# Reading a Binder Interface One Edit at a Time

The target is the HTH marR-type domain-containing protein from Microbacteriaceae.

Target sequence: MADELTDEEWVVWDSFYVMRRRLDRALEVRLQSDSGVSAPEYEILVGLGRSSDRRSRVRDIAEQIGWEKSRVSHQVTRMERRGLVRRTECSSDARGTWVELTPDGRRAMLAATRGHTAAIKRYFTDVLAGDDDVVRDFSHRVLEAIGTDASPDGVVGPGTGDRTSRLDQQVGAADDADTSDCARSAV

Starting binder sequence: SPIESILLDYMRNSYDEESFKELASLMKEIDFSELSNEELEELFEALDKNAEKAKKVLKKLIKKHRR

A model of the two together, with the target as the first chain:
Amino acid sequence: MADELTDEEWVVWDSFYVMRRRLDRALEVRLQSDSGVSAPEYEILVGLGRSSDRRSRVRDIAEQIGWEKSRVSHQVTRMERRGLVRRTECSSDARGTWVELTPDGRRAMLAATRGHTAAIKRYFTDVLAGDDDVVRDFSHRVLEAIGTDASPDGVVGPGTGDRTSRLDQQVGAADDADTSDCARSAV
Amino acid sequence: SPIESILLDYMRNSYDEESFKELASLMKEIDFSELSNEELEELFEALDKNAEKAKKVLKKLIKKHRR
């Protein structure tokens, strides 16, 4: 049957699947231990840290981490309650909302980063033993195959807790619309 | 380093090209794995202020960690 995996194909897939789940779990445990943030929370903090004025719109965060906007909004509310981020409204059209990194959010990001990097090195990059290019090329080919199947908006579907890195290099941090006046309304 | 990447992106998004190139050149002289979190916070805060304050902090860090 052309749509079934061979036994050998199944073994390769199962090994990759188990590895990916265990790696994700190990990285998450380290983030939680070092800073009390989840992997998506860390990714949000990093994205804000790289953005102009350390802020982003919810829609841009959603694109970055591959979530629907409502899920991002709920996550931001949790992070705001913890003091890691803050919302500010843009008064120019009364609808714009920015998410800004706070000093506490920066501290959480920095506290998490050393251990997160060490875990990635220990569990992933040190294990590659010269296969860096192979893994990079394989990852690229998988992403191309996913895009070729015409995911029209590139939005990751129902991945609960799965991190699909949709981090684009074009960060729309200071998104071109309502850039200048929003900070004043957040006082 | 993930921190270096974050800072380069921030500077690219926030500063003019001349300031970015100057600061990026200084950052190449730093091993970010050797910086404390307090030193990183100082650098982040300086970058939030302006390019001249960031340059001053980077030069201090280069001198401190060269020895």

Nothing here comes from a laboratory: the structures are computed, and so is every outcome, called from how well a structure prediction model rates the interface.

## 1. P2K

What does P2K, near the start of the binder's first helix, do to predicted binding? It strengthens it, by a plain margin, so P2K is carried forward in the template. The original Pro2 rests against the target's Thr113 and Thr117. Lys2 keeps Thr113, gives up Thr117 and reaches the target's Val46 instead. Its positive charge also sits close to the target's Arg50, which should count against it. Elsewhere, the backbone of the binder's Phe32 gains a hydrogen bond to the target's Arg114. A longer, more flexible side chain may simply find better company here than proline does.

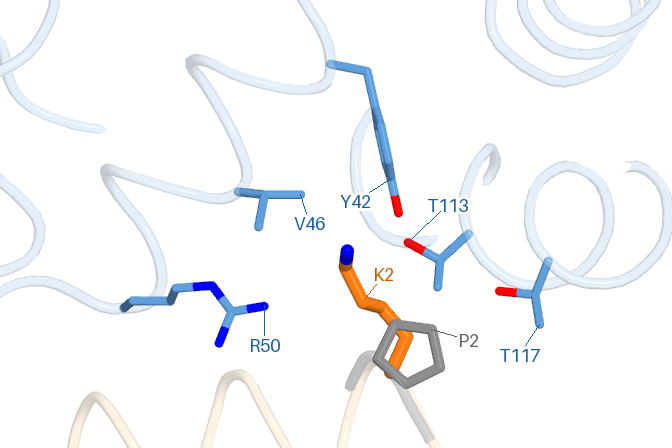
Close-up of P2K, with the old side chain in gray, the new one in orange and the target's Tyr42, Val46, Arg50, Thr113 and Thr117 in blue. Dashes in these pictures mark polar contacts in a single prediction; some don't hold up in repeat predictions, and the text doesn't count them.

## 2. D48E

True or false: the D48E variant, changed on the binder's third helix, would outperform the template in predicted binding? False; it is expected to fall far behind, and the template stays as it was. In the template, Asp48 forms a salt bridge with the target's Arg54. Glu48 carries the same charge, yet the model no longer settles on a trustworthy placement for the binder. Since charge is unchanged, the likely culprit is size: glutamate is one carbon longer, and this spot may not have room for it.

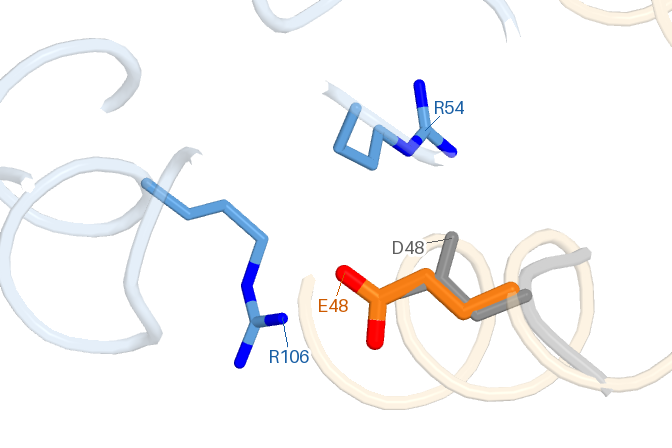
Close-up of D48E, laid onto the earlier design's pose, with the target's Arg54 and Arg106.

## 3. I6Q

In which direction does I6Q, on the first helix, push predicted binding? Sharply downward, and the edit is dropped. Ile6 is a greasy side chain lying against the target's Val46, Gly49 and Arg50. With Gln6 in its place, the computed complex loses its reliable arrangement, leaving no new contacts to read. Glutamine is similar in length but polar, so it probably pays a price for being buried beside a residue like Val46.

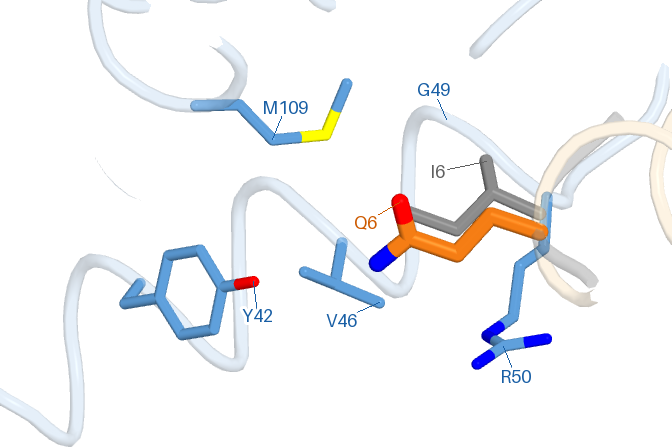
Close-up of I6Q, laid onto the earlier design's pose, with the target's Tyr42, Val46, Gly49, Arg50 and Met109.

## 4. E41K

What does E41K, on the third helix, do to predicted binding? It weakens it severely, and the template is kept. Glu41 makes salt bridges with two target residues, Arg106 and Arg107, and also lies along Arg107. Lys41 reverses the charge, and the model can no longer place the binder with confidence. The inference is simple: a positive side chain facing two arginines should repel where the old one attracted.

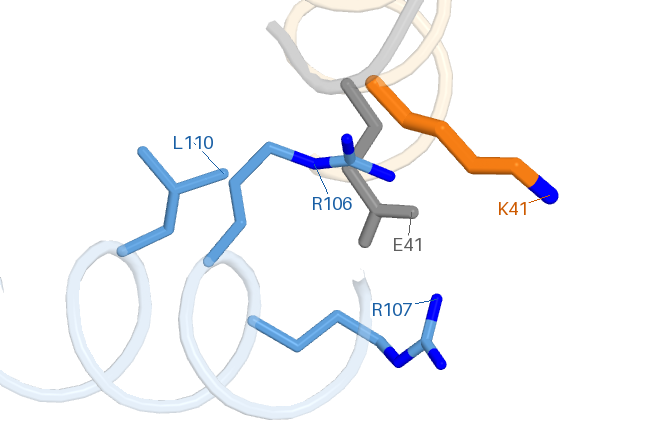
Close-up of E41K, laid onto the earlier design's pose, with the target's Arg106, Arg107 and Leu110.

## 5. D9H

True or false: the D9H variant, edited on the first helix, would beat the template in predicted binding? False; it is predicted to do far worse, and Asp9 stays. That aspartate touches the target's Arg50 and forms a salt bridge with it. Once histidine takes over, no dependable pose remains. Histidine lacks aspartate's negative charge, so losing the attraction to Arg50 is a reasonable explanation.

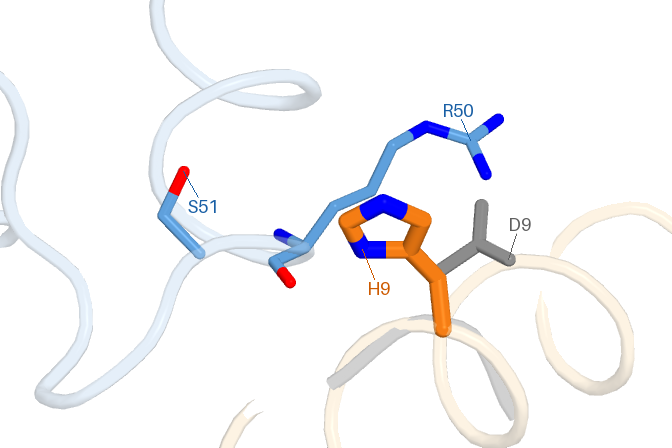
Close-up of D9H, laid onto the earlier design's pose, with the target's Arg50 and Ser51.

## 6. F44E

In which direction does F44E, on the third helix, push predicted binding? Steeply downward, so the template does not change. Phe44 fills a spot among the target's Arg54, Arg106, Met109 and Leu110. A glutamate there might be hoped to pair with the arginines, but the modelled complex loses its confident placement. A charged side chain is probably a poor stand-in for a greasy ring beside Met109 and Leu110.

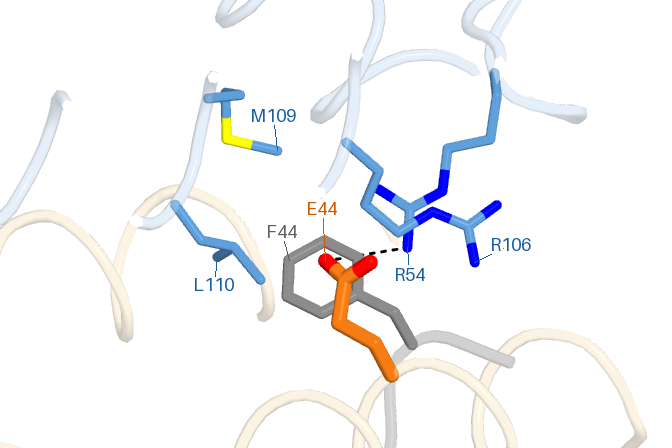
Close-up of F44E, with the target's Arg54, Arg106, Met109 and Leu110.

## 7. L35E

What does L35E, in the loop before the third helix, do to predicted binding? Nothing notable; it holds steady, and the template is retained. Leu35 contributes through its backbone, which hydrogen-bonds to the target's Arg114. In the variant that bond is gone and Glu35 only grazes Arg114. Other contacts shift too: the binder's Asp48 adds a salt bridge with the target's Arg106, while Lys2 loses Val46 and Ile3 loses Leu110. These gains and losses may roughly cancel.

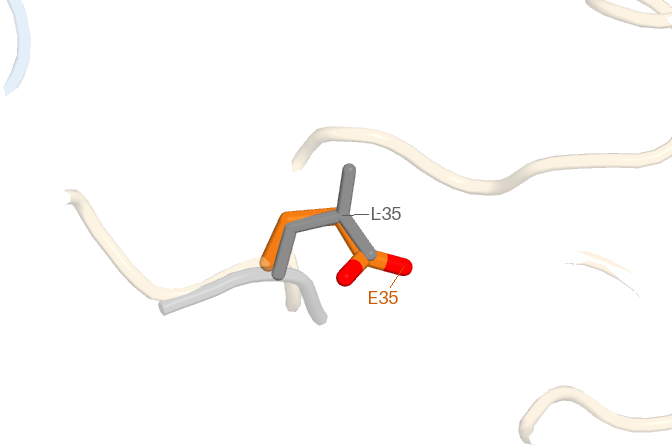
Close-up of L35E, with the old binder laid onto the new pose and no target residue close enough to be drawn.

## 8. E41D

True or false: the E41D variant, returning to the third helix, would outperform the template in predicted binding? True; it is expected to come out plainly ahead, and E41D joins P2K in the template. Asp41 keeps everything Glu41 had: salt bridges with the target's Arg106 and Arg107, and contact along Arg107. Around it, the binder's Asp48 gains a salt bridge with Arg106, while Glu45 loses its own and Phe32 loses its backbone bond to Arg114. The shorter acid evidently preserves the needed charge, but this trade of contacts does not clearly explain the improvement.

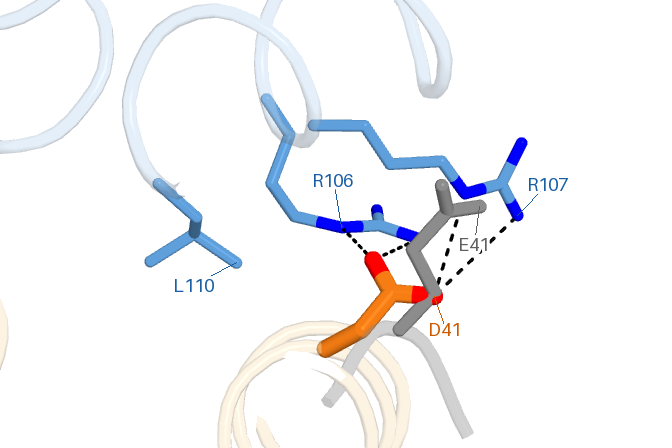
Close-up of E41D, with the target's Arg106, Arg107 and Leu110.

## 9. N50S

In which direction does N50S, in a loop after the third helix, push predicted binding? Downward, by a plain margin, and Asn50 is kept. Neither Asn50 nor Ser50 has a steady contact with the target. The variant even regains the backbone hydrogen bond from the binder's Phe32 to the target's Arg114. The contacts therefore leave the drop unexplained.

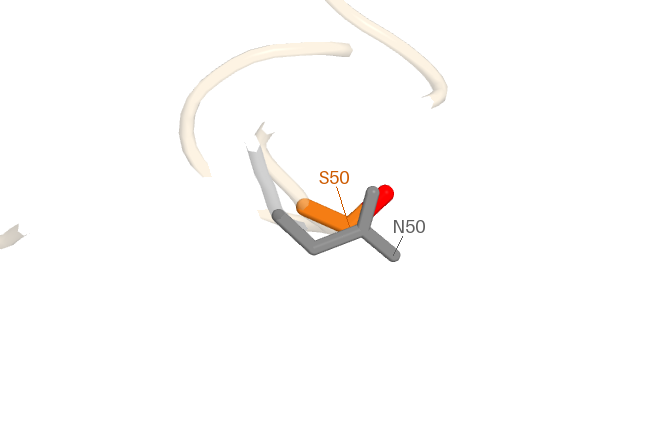
Close-up of N50S, with no target residue close enough to be drawn.

## 10. F44L

What does F44L do to predicted binding, now that a greasy side chain replaces a greasy side chain? It weakens it badly, and the template keeps its phenylalanine. Phe44 still sits against the target's Arg54, Arg106, Met109 and Leu110; with Leu44, the model finds no placement it trusts. Leucine is smaller and has no aromatic ring, so being greasy is apparently not enough here.

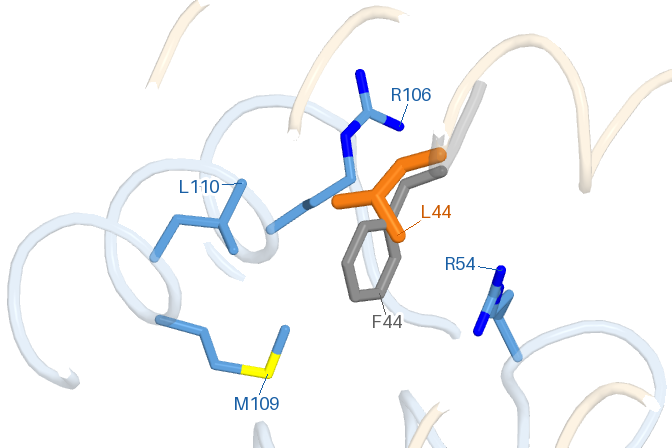
Close-up of F44L, laid onto the earlier design's pose, with the target's Arg54, Arg106, Met109 and Leu110.

## 11. E38D

True or false: the E38D variant, edited early in the third helix, would outperform the template in predicted binding? False; the two are expected to tie, and the template stands. Neither acid holds a steady contact with the target. The backbone bond from the binder's Phe32 to the target's Arg114 returns, without any visible benefit. A shorter acid away from the contacts probably has little to change.

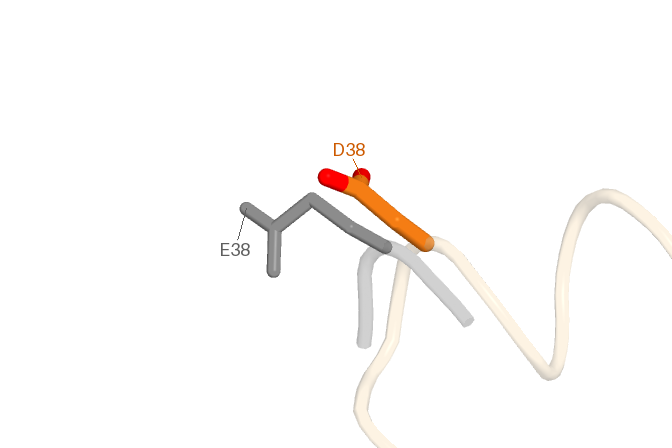
Close-up of E38D, with no target residue close enough to be drawn.

## 12. K21E

In which direction does K21E, on the second helix, push predicted binding? Nowhere; it stays put, and so does the template. This edit reverses a charge, yet neither Lys21 nor Glu21 keeps a steady contact with the target. Once more Phe32's backbone bond to Arg114 appears with no gain in the prediction. Charge seems to matter less where no target residue is close.

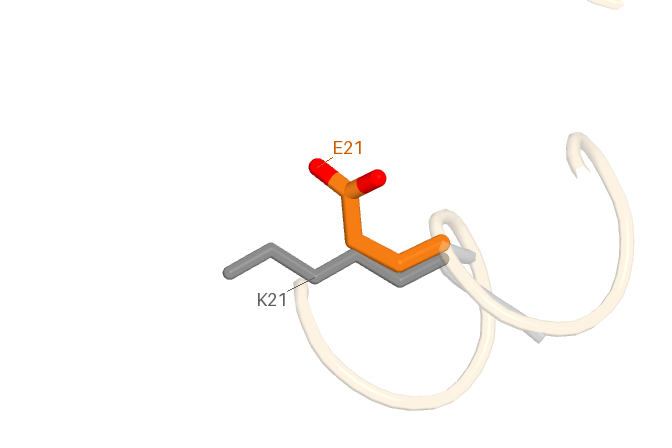
Close-up of K21E, with no target residue close enough to be drawn.

## 13. N13K

What does N13K, on the first helix, do to predicted binding? Nothing notable, and the template is unchanged. The side chain of Asn13 hydrogen-bonds to the backbone of the target's Arg50 and rests against Ser52. Lys13 merely brushes Arg50, Ser51 and Ser52. That one polar bond appears to be dispensable in the model.

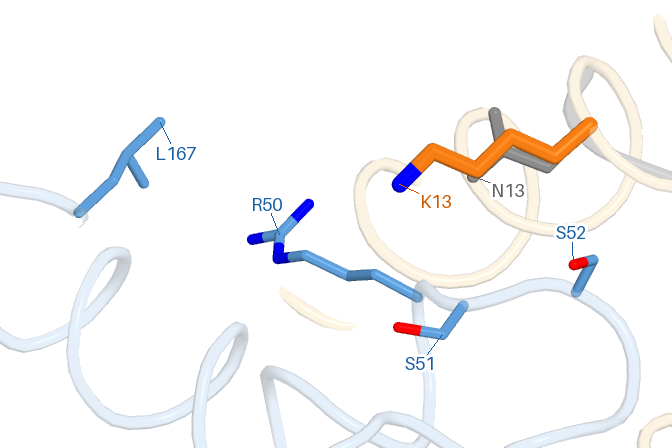
Close-up of N13K, with the target's Arg50, Ser51, Ser52 and Leu167.

## 14. S14T

True or false: the S14T variant, one position further along, would outperform the template in predicted binding? False; the two should tie, and Ser14 remains. Ser14 lightly touches the target's Ser52 and Asp53, while Thr14 lightly touches only Ser52. Both are small and polar, and so slight a contact probably has little influence.

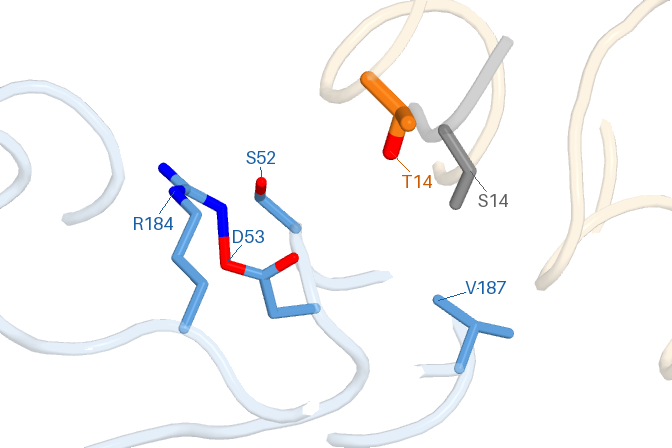
Close-up of S14T, with the target's Ser52, Asp53, Arg184 and Val187.

## 15. F44W

In which direction does F44W push predicted binding, with a larger aromatic ring at this position? Far downward, and Phe44 is kept. Yet Trp44 retains every target neighbor of Phe44, namely Arg54, Arg106, Met109 and Leu110, and adds Gly49 and Leu101. More contacts do not bring a better prediction. Tryptophan's extra bulk may strain the fit, though the contacts themselves do not show it.

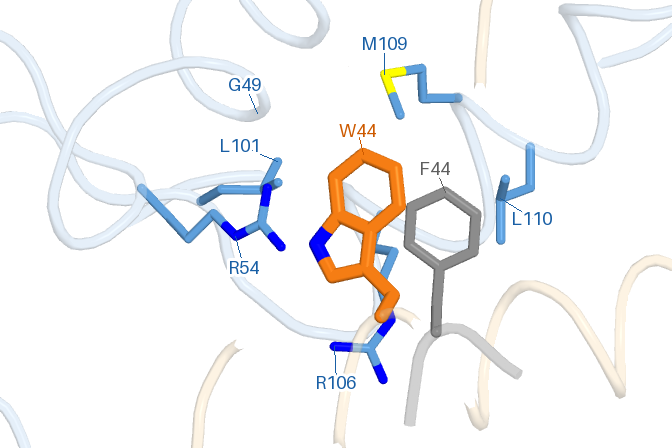
Close-up of F44W, with the target's Gly49, Arg54, Leu101, Arg106, Met109 and Leu110.

## 16. F44V

What does F44V do to predicted binding? It weakens it drastically, and the template holds. Where Phe44 meets Arg54, Arg106, Met109 and Leu110, Val44 leaves the computed complex without a credible pose. Valine is greasy but much smaller than phenylalanine, so it probably fills too little of the space.

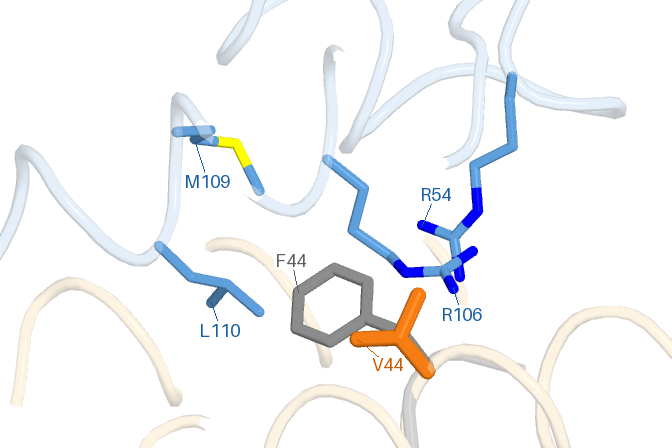
Close-up of F44V, laid onto the earlier design's pose, with the target's Arg54, Arg106, Met109 and Leu110.

## 17. L40E

True or false: the L40E variant, on the third helix, would outperform the template in predicted binding? False; it is predicted to trail far behind, and Leu40 stays. Leu40 lies against the target's Leu110. Glu40 gives that up for a salt bridge with Arg114, while the binder's Asn37 also leaves Leu110 and Asp41 no longer lies along Arg107. The new charge pair apparently does not repay the lost greasy contact.

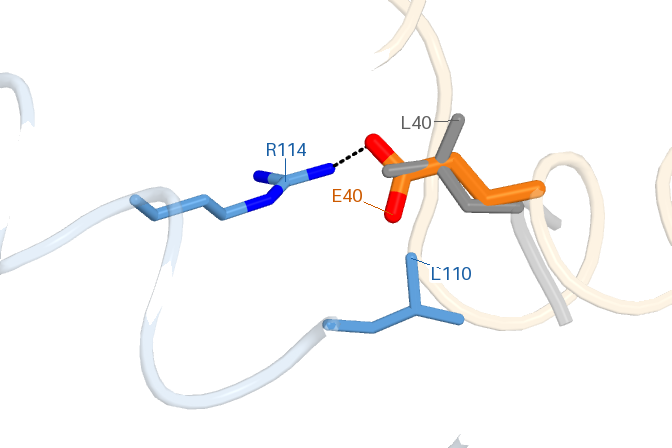
Close-up of L40E, with the target's Leu110 and Arg114.

## 18. Y10K

In which direction does Y10K, on the first helix, push predicted binding? Downward, by a plain margin, so Tyr10 is kept. The backbone bond with the target's Arg50 survives, as does contact with that residue. Lys10 also gains a side-chain hydrogen bond to the backbone of Ser51, but loses Arg54. Nearby, Lys2 loses Val46, Ile3 loses Leu110 and Ser5 loses a hydrogen bond to Arg50. A positive side chain among arginines is probably less welcome than tyrosine's neutral ring.

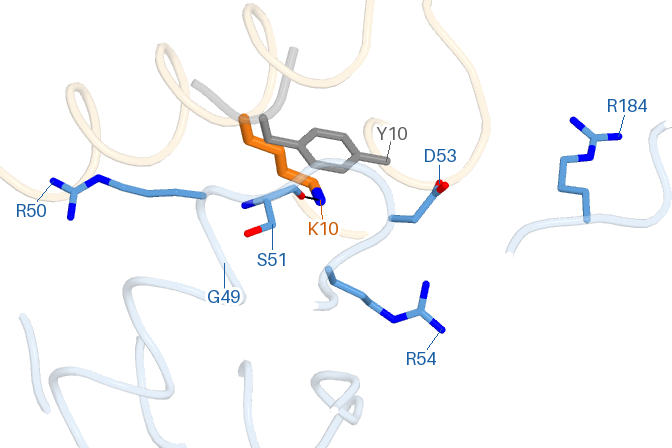
Close-up of Y10K, with the target's Gly49, Arg50, Ser51, Asp53, Arg54 and Arg184.

## The best design

The overall best is the starting binder with P2K + E41D. It is predicted to bind far better than the start, with a confidently modelled interface.

Final binder sequence: SKIESILLDYMRNSYDEESFKELASLMKEIDFSELSNEELDELFEALDKNAEKAKKVLKKLIKKHRR

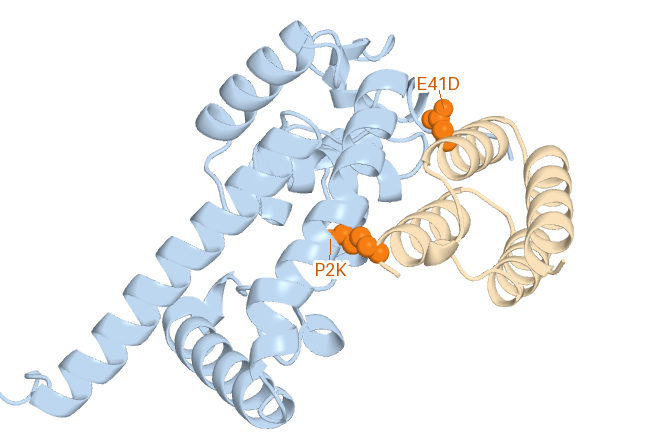
The whole final complex, with the target in pale blue, the binder in pale orange and the side chains that differ from the start as orange spheres.

## What this target wants from a binder

The predictions favor a binder whose first and third helices bring acids to the target's arginines and greasy side chains to the surfaces between them. Position 9 favors aspartate facing Arg50. Position 41 needs a negative charge for Arg106 and Arg107, with aspartate preferred over glutamate and lysine best avoided. Position 48 favors aspartate near Arg54; even glutamate is predicted to fail there.

Among the greasy positions, 6 favors isoleucine over glutamine and 40 favors leucine over glutamate. Position 44 is the strictest: phenylalanine is preferred to glutamate, leucine, valine and tryptophan alike, so neither greasiness nor added contacts can be trusted alone. Tyrosine suits position 10 better than lysine, yet lysine beats proline at position 2, so a positive charge near Arg50 is not always harmful.

Positions 13, 14, 21, 35 and 38 tolerate the single edits tried, which makes them plausible places for changes made for other reasons. Position 50 is a caution: it has no steady contact with the target, yet serine is predicted to be worse than asparagine. Distance from the interface does not guarantee freedom.